# An antibody Fv against an EthD domain-containing protein

The target was an EthD domain-containing protein from Sphingomonadaceae.

Target sequence: MTVTVITLLKRRQGMSPQDFRAYYEGNHRKIGEAVLSGYATRYVRRYLTPMDGIDEPFDFDVVMEIDFPDEPTRDACFAALGDPQTLAMIVEDEEKLFDRSRIRTFTVTESASVMAR

Starting Fv, numbered sequentially along each chain: VH: EVQLQESGPSLVKPSQTLSLTCSVTGDSITNGSWSWIRKFPGNKLEYMGYINEEGDTDYHPSLKSRISITRDTSKNQYYLQLNSVTTEDTATYYCASDQEFVWGAGTTVTVSS VL: DIVLTQSPATLSVTPGDSVSLSCRASQSIFMFLHWYQQKSHESPRLLIKYAKTLQSGIPSRFSGSGSGTDFTLSINSVETEDFGMYFCQQDKDDIQTFGGGTKLEIK

Backbone model:
């Protein structure tokens, strides 16, 4: 059974959406892959574009998903992220691309409909 | 699955320019970073440089004066140019996806008169 | 420049032996260390990503350990197809570097 964690992320002030994506995929992603290796089965960055074309200040830029094989593995991963050296590295890089006051992380309960085509 | 294939001459004369092509299938070269790596006789590996998704490049300091990496996104190909080659540039040249850690088959280039 | 020093340069073993290959970085690279195998006339094949993550399709007899500056690739009960060259690679810096390699050969 897949266990999913969702994180909502906002780019820092003064950063364009293009520069944000370039930094995230070129730099911060590598940190994420390194610290999630051995725990996560999936690590996804979903970049959001408002359907109405309006960039509201309260919008998030990314929905980030991490999947784990089970809850014990998820919990072990987050415990490992709590290592002070690891956490400091993550936080230092987060300040380069995110508004850290806007980071919100959630566990997920999924209810799915079967859709006919 | 990403696949990379090098092509170009196997023999280049000293002082000439070495030009190689990497043809990529299974992914767009606008995704992630794409590199050139060479293996010298004696099995020493050297990371020559890369081109990233925005088309920006950076190169090994020892090569900066004579290397160029470029791309053609419409052909999904990227290129190596190494100017003013010497016999010390004899090596097997690989292109590689830095994000997927996948290498091409490699092409051996000999620099000899 | 981050220098990776691999040891030993050559390791002669009999199939069935267990071995450890060392890679040491000149400065901390956290977990940004990867292990490759290269057999004669083949391109390098990724075995271990981020110090210890075994790649899909790689036999479970391979494992990686370490962080910071000292890293180890272990092969439990070497098989005949395992002989060849082994390289470590760091990508903490944008311009990556490689170790000098360890040749695993039949005794």
């Amino acid at each position: 059974m897949t266990v999913t964690v969702i994180t909502l992320l906002k780019r820092r002030q003064g950063m364009s959406p293009q520069d944000f994506r370039a930094y995230y995929e070129g730099n911060h992603r590598k940190i994420g892959e390194a610290v999630l290796s051995g725990y996560a089965t999936r690590y996804v960055r979903r970049y959001l574009t408002p359907m109405d074309g309006i960039d509201e200040p309260f919008d998030f830029d990314v929905v980030m998903e991490i999947d784990f094989p089970d809850e014990p593995t998820r919990d072990a991963c987050f415990a490992a992220l709590g290592d002070p050296q690891t956490l400091a590295m993550i936080v230092e890089d987060e300040e380069k691309l995110f508004d850290r006051s806007r980071i919100r992380t959630f566990t997920v309960t999924e209810s799915a409909s079967v859709m006919a085509r | 699955e990403v696949q990379l294939q090098e092509s170009g001459p196997s023999l280049v004369k000293p002082s000439q320019t070495l030009s190689l092509t990497c043809s990529v299938t299974g992914d767009s070269i606008t995704n992630g970073s794409w590199s050139w790596i060479r293996k010298f006789p004696g099995n020493k590996l050297e990371y020559m440089g890369y081109i990233n998704e925005e088309g920006d490049t950076d190169y090994h300091p020892s090569l900066k004066s004579r290397i160029s990496i470029t791309r053609d996104t419409s052909k999904n190909q990227y290129y190596l140019q190494l100017n003013s080659v010497t016999t010390e540039d004899t090596a097997t040249y690989y292109c590689a996806s830095d994000q997927e850690f996948v290498w091409g088959a490699g092409t051996t280039v000999t620099v000899s008169s | 420049d981050i220098v990776l020093t691999q040891s030993p340069a050559t390791l002669s073993v009999t199939p069935g032996d267990s071995v450890s290959l060392s890679c040491r970085a000149s400065q901390s690279i956290f977990m940004f260390l990867h292990w490759y195998q290269q057999k004669s006339h083949e391109s390098p094949r990724l075995l271990i990503k981020y110090a210890k993550t075994l790649q899909s399709g790689i036999p479970s007899r391979f494992s990686g350990s370490g962080s910071g500056t000292d890293f180890t690739l272990s092969i439990n009960s070497v098989e005949t197809e395992d002989f060849g060259m082994y390289f470590c690679q760091q990508d903490k810096d944008d311009i990556q570097t490689f170790g000098g390699g360890t040749k695993l050969e039949i005794k």

All structures and binding changes here came from computational prediction, and none was measured.

## The light-chain loops and CDR-H3

Round 1 introduced VL Y50Q in CDR-L2. The tyrosine had hydrogen-bonded to target E33 and lain against E33, A34 and S37. After the mutation, the binder showed a large loss in predicted affinity relative to the parent, the best design so far. No reliable pose emerged. Glutamine can hydrogen-bond, but probably could not replace the ring's broad surface.

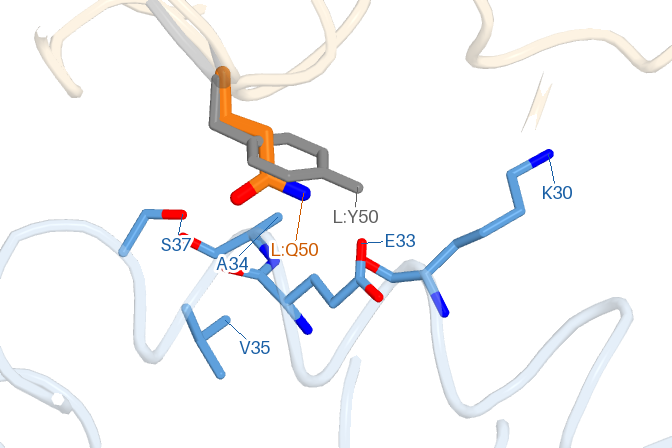
VL Y50Q laid onto the parent's pose near target E33, A34 and S37, with the old side chain gray, the new one orange and target residues blue. Dashes in these pictures mark polar contacts in a single prediction; the discussion ignores those that don't recur across predictions.

Round 2 made VL D94A in CDR-L3, where the aspartate only grazed target K30. Following this mutation, the target was predicted to be bound worse than by the parent. The pose was uncertain, and so faint an original contact offered little explanation.

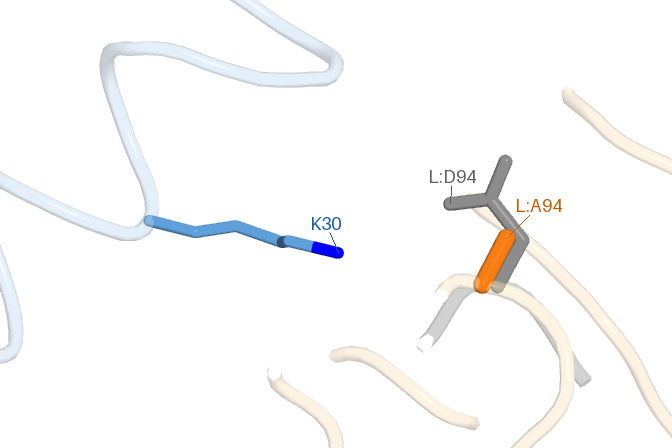
VL D94A beside target K30.

Round 3 combined VL F30L/Y50F. VL F30, in CDR-L1, had rested on target V35 and M89, and VL Y50 on E33, A34 and S37. The pair made predicted binding much weaker. The model found no dependable pose. Losing either the CDR-L1 ring or the hydroxyl that bonded to target E33 could have been responsible.

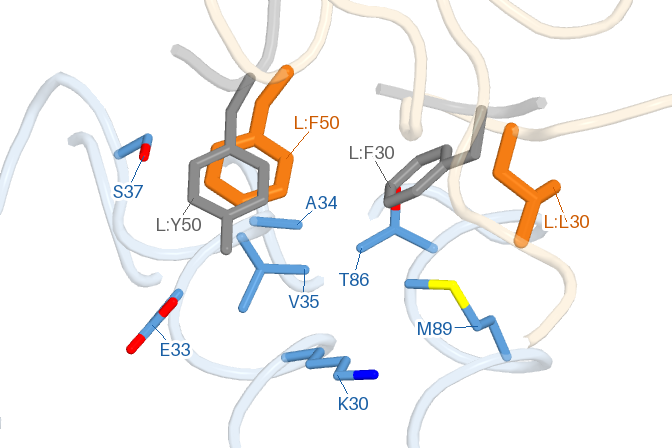
VL F30L/Y50F with target E33, A34, V35, S37 and M89.

Round 4 reversed the charge at the edge of target K30 with VL D94R. The effect on predicted binding was negative, and the pose was again unresolved. Repulsion from the lysine was plausible, but could not explain the earlier loss with alanine.

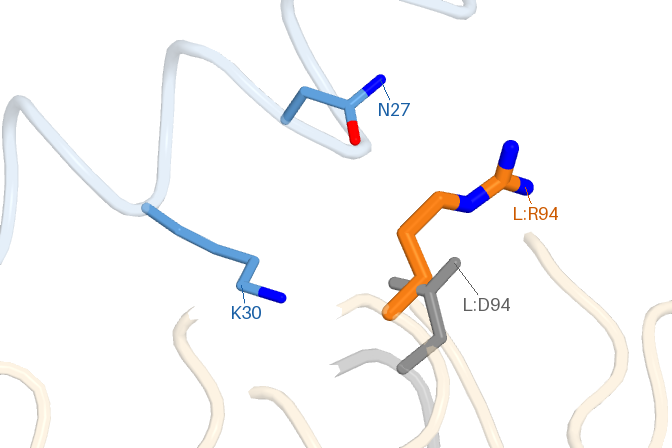
VL D94R near target N27 and K30.

Round 5 paired VL F32H/T53V. The CDR-L1 phenylalanine had touched target K30, I31 and A34, and the CDR-L2 threonine had met S37. After these mutations, modelled affinity fell far below the parent's. With no trustworthy pose, the cost of a more polar ring could not be separated from that of a lost hydroxyl.

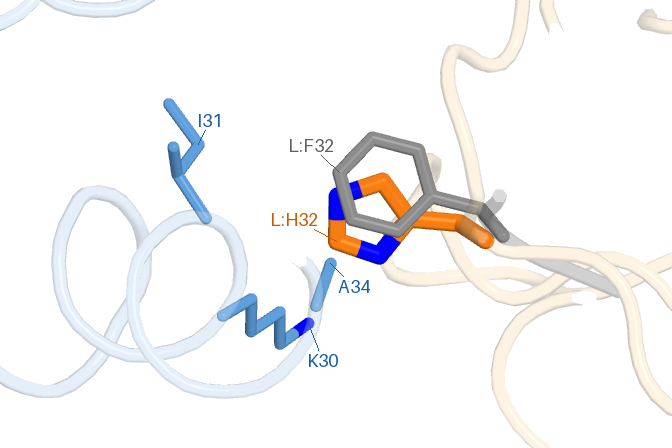
VL F32H facing target K30, I31 and A34.

Round 6 tested VH Q99R/VL F32A. The CDR-H3 glutamine had leaned on target R29, and the phenylalanine on K30, I31 and A34. The target was then predicted to be bound less well than by the parent. No clear pose resulted. Arginine may have repelled target R29, or alanine may have left a gap.

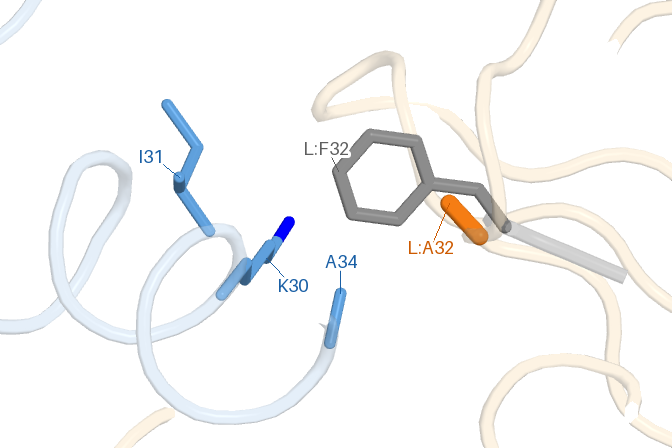
VL F32A with target K30, I31 and A34.

## CDR-H1 and CDR-L1

Round 7 made VH S33F/VL F30W. The CDR-H1 serine had no consistent contact, while the phenylalanine lay on target V35 and M89. Together the mutations made predicted binding stronger, and this variant became the parent. VH F33 settled against target E25 and G26, VL W30 covered I31, A34, V35 and M89, and VH E53 reached R21. Glycine leaves a helix surface open to a ring, and tryptophan suits a broad nonpolar patch, so either mutation could have supplied the gain.

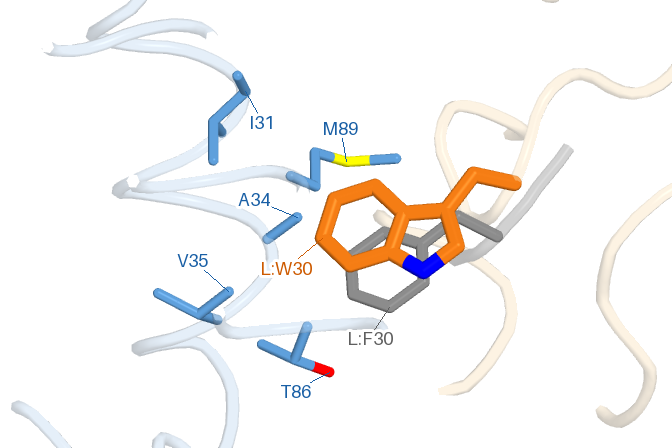
VL F30W among target I31, A34, V35, T86 and M89.

Round 8 introduced VL F32I, replacing a ring that now touched target K30 and I31. The effect on computed binding was positive, and the mutation was carried forward. Isoleucine touched only K30, but VL Y50 and VL D91 also closed against that lysine, and VH Q99 gained a hydrogen bond to target E25. A compact hydrophobic side chain may have let its neighbors seat better.

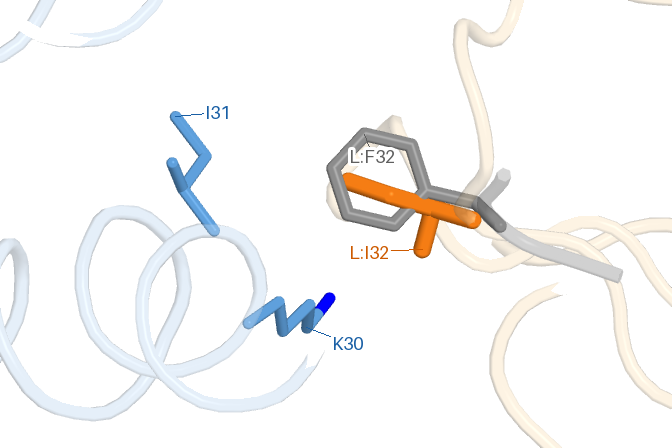
VL F32I beside target K30 and I31.

## CDR-L2 and the surrounding loops

Round 9 combined VL Y50W/D94W. The tyrosine had contacted target K30, E33 and A34, while the aspartate brushed N27. After both mutations, the binder showed a steep drop in predicted affinity. VL W50 lay on target E33, A34 and S37 without the hydrogen bond to E33, and VL W94 merely skimmed G26, N27 and K30. VL W30 also lost target A34. The added bulk may have displaced the interface, though neither mutation was isolated.

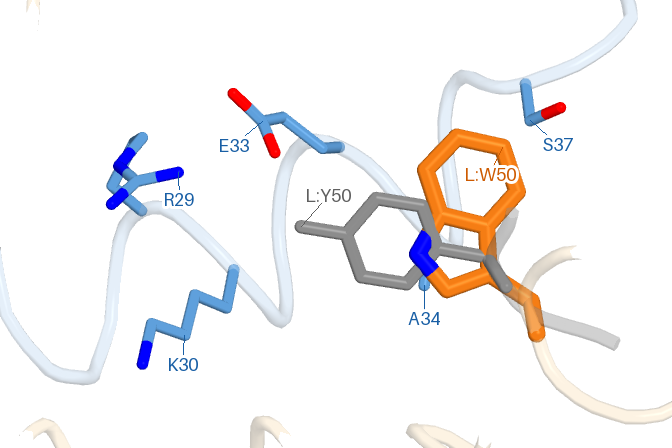
VL Y50W with target K30, E33, A34 and S37.

Round 10 made VL T53S, where threonine rested against S37 in a target loop. Following the mutation, the target was predicted to be bound about as well as by the parent, which was retained. Serine hydrogen-bonded to S37, and VL M31 settled onto target A34. Either small hydroxyl-bearing residue apparently suited this site.

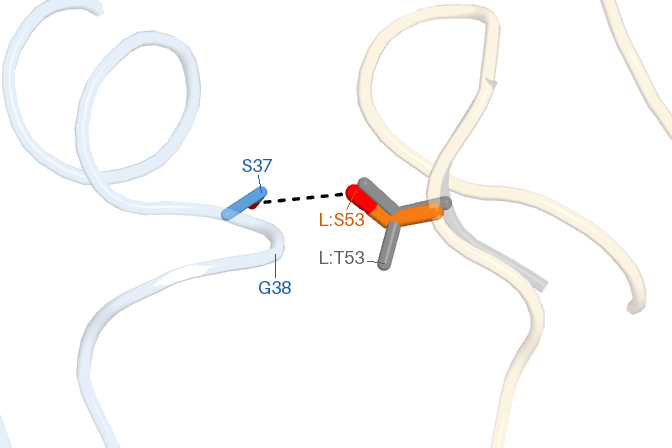
VL T53S next to target S37 and G38.

Round 11 tested VH N31Y in CDR-H1, where asparagine made only glancing contact with target R21. The mutation made predicted binding essentially no different and was not kept. Tyrosine found no lasting partner, so its extra surface probably went unused. The hydrogen bond from VH Q99 to target E25 disappeared without evident cost.

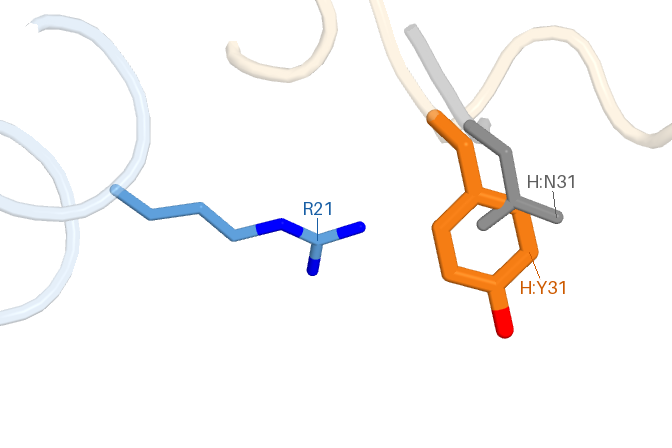
VH N31Y near target R21.

Round 12 introduced VL D91L in CDR-L3. The aspartate had held target K30 through a salt bridge, a backbone hydrogen bond and close packing. The effect on modelled binding was negative. Leucine preserved the packing and the backbone bond, but the salt bridge was gone, as was the bond from VH Q99 to target E25. The missing charge pair was the likeliest cause.

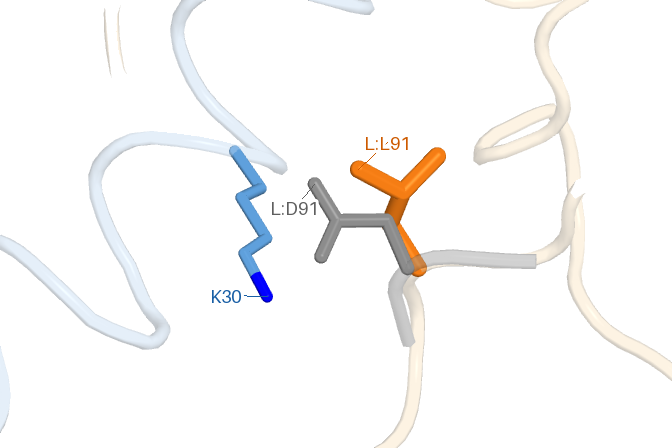
VL D91L against target K30.

Round 13 made VL Y50L, removing the ring that lay across target K30, E33 and A34 and the hydroxyl that bonded to E33. After the mutation, predicted affinity was far lower than the parent's. Leucine reached only A34, and VL T53 lost target S37. Since glutamine had also fared badly, the site seemed to need tyrosine's combination of a flat surface and a polar tip.

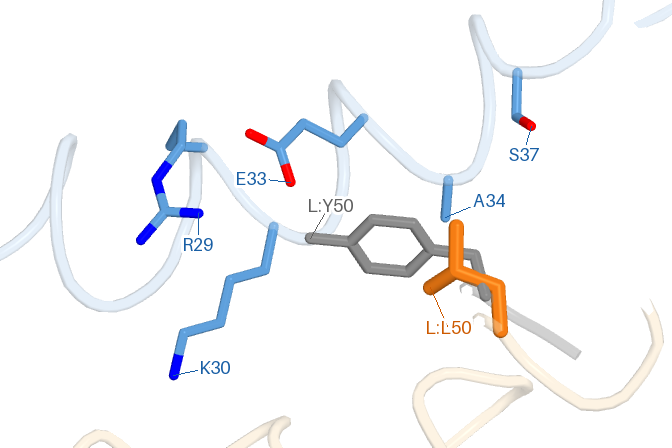
VL Y50L with target K30, E33, A34 and S37.

## CDR-H2 and CDR-H3

Round 14 tested VH E54M in CDR-H2, where glutamate had touched target Q18. Following the mutation, the target was predicted to be bound better, and this variant became the parent. Methionine lay against target R21 and A22. Its flexible, nonpolar chain probably suited the alanine and the arginine's hydrocarbon stem. The gain came even though VH E53 approached the like-charged target E25 and VH Q99 lost its hydrogen bond there.

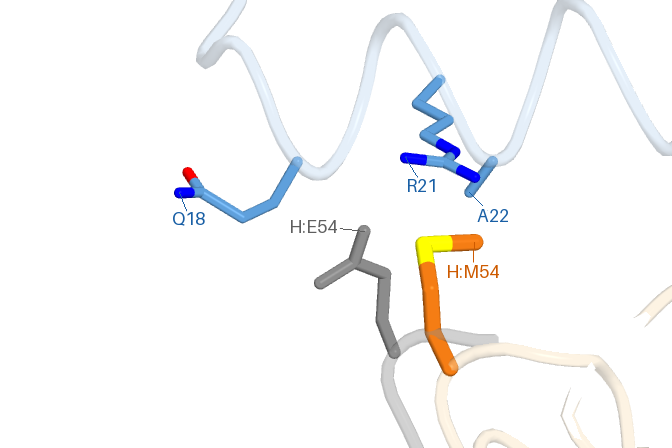
VH E54M among target Q18, R21 and A22.

Round 15 shortened the side chain resting on target R29 with VH Q99N. This left predicted binding about the same, and the parent stood. Asparagine scarcely reached R29, while VH M54 shifted from target A22 toward Q18. Close contact with R29 apparently contributed little.

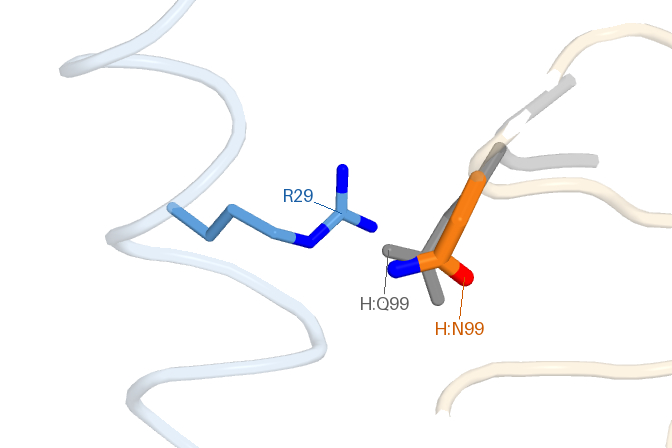
VH Q99N beside target R29.

## The light chain along target G26 to A34

Round 16 made VL D94T, at a position that now had no regular contact. The effect on computed binding was neutral, and aspartate was retained. Threonine touched target G26. The contacts did not explain why it was tolerated when alanine and arginine had not been, although the parent had changed in between.

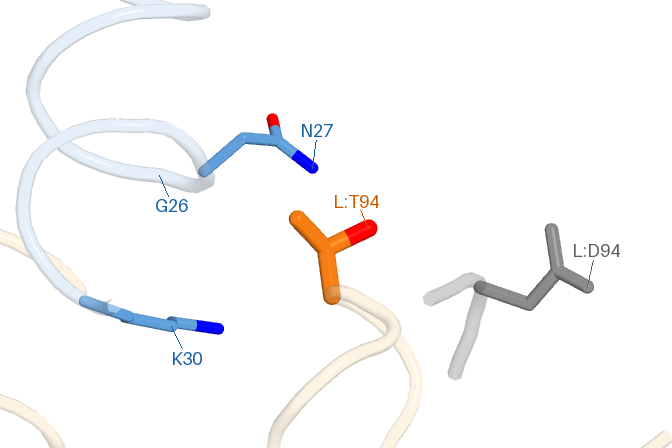
VL D94T near target G26, N27 and K30, with the old binder laid onto the new pose.

Round 17 introduced VL M31I in CDR-L1, where methionine lightly touched target A34. After the mutation, the binder showed a loss in predicted affinity. Isoleucine sat more firmly on A34, but VH M54 lost target A22. The branched side chain may have tilted the Fv, trading a distant contact for a local one.

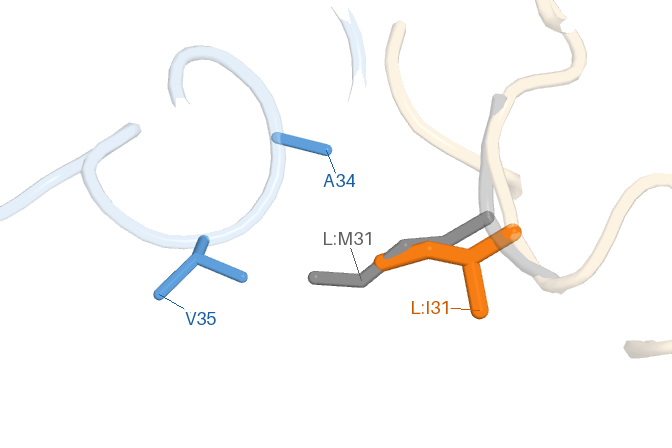
VL M31I facing target A34 and V35.

Round 18 combined VH Q99G/VL Y50D. The glutamine had rested on target R29, and the tyrosine had covered E33 and A34 and hydrogen-bonded to E33. Following these mutations, the target was predicted to be bound worse than by the parent. Glycine made no stable contact and aspartate touched only A34, although VL K49 formed a salt bridge with target E33. Losing the tyrosine probably mattered, but its share was not isolated.

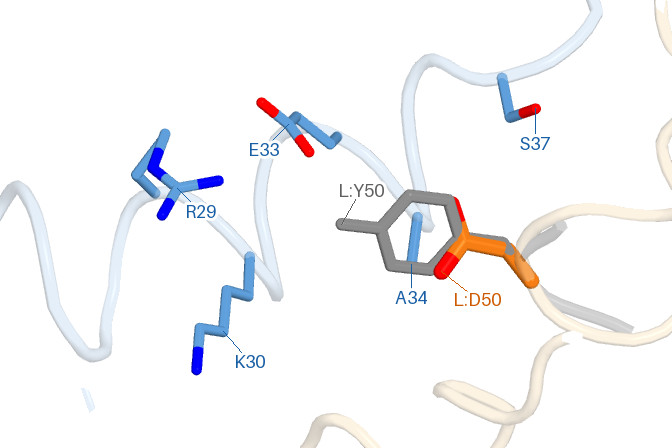
VL Y50D with target K30, E33, A34 and S37.

## What the target wants from a binder

The best design came from round 14 and carried VH S33F/E54M and VL F30W/F32I. It was predicted to bind far better than the starting Fv, with moderate confidence in the modelled interface.

Final sequences: VH: EVQLQESGPSLVKPSQTLSLTCSVTGDSITNGFWSWIRKFPGNKLEYMGYINEMGDTDYHPSLKSRISITRDTSKNQYYLQLNSVTTEDTATYYCASDQEFVWGAGTTVTVSS VL: DIVLTQSPATLSVTPGDSVSLSCRASQSIWMILHWYQQKSHESPRLLIKYAKTLQSGIPSRFSGSGSGTDFTLSINSVETEDFGMYFCQQDKDDIQTFGGGTKLEIK

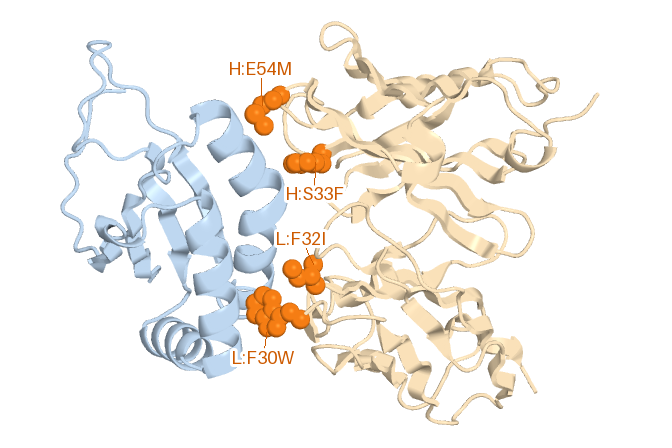
The final complex, with the target pale blue, the binder pale orange and side chains that differ from the start as orange spheres.

The predictions favored tyrosine at VL 50, covering target E33 and A34 and hydrogen-bonding to E33, and aspartate at VL 91, paired with target K30. Around these they favored hydrophobic side chains sized to each patch of the largely helical surface: a compact isoleucine at VL 32 and flexible methionines at VL 31 and VH 54, the latter against target R21 and A22. Two aromatic residues were favored as a pair, tryptophan at VL 30 over target I31, A34, V35, T86 and M89, and phenylalanine at VH 33 over E25 and G26.

VH E53 formed a modelled salt bridge with target R21 but was never varied. There was latitude for threonine or serine at VL 53 and for glutamine or asparagine at VH 99. The predictions argued against replacing VL Y50, removing the charge of VL D91, putting alanine or arginine at VL 94, or placing isoleucine at VL 31, where a closer local contact accompanied weaker computed binding.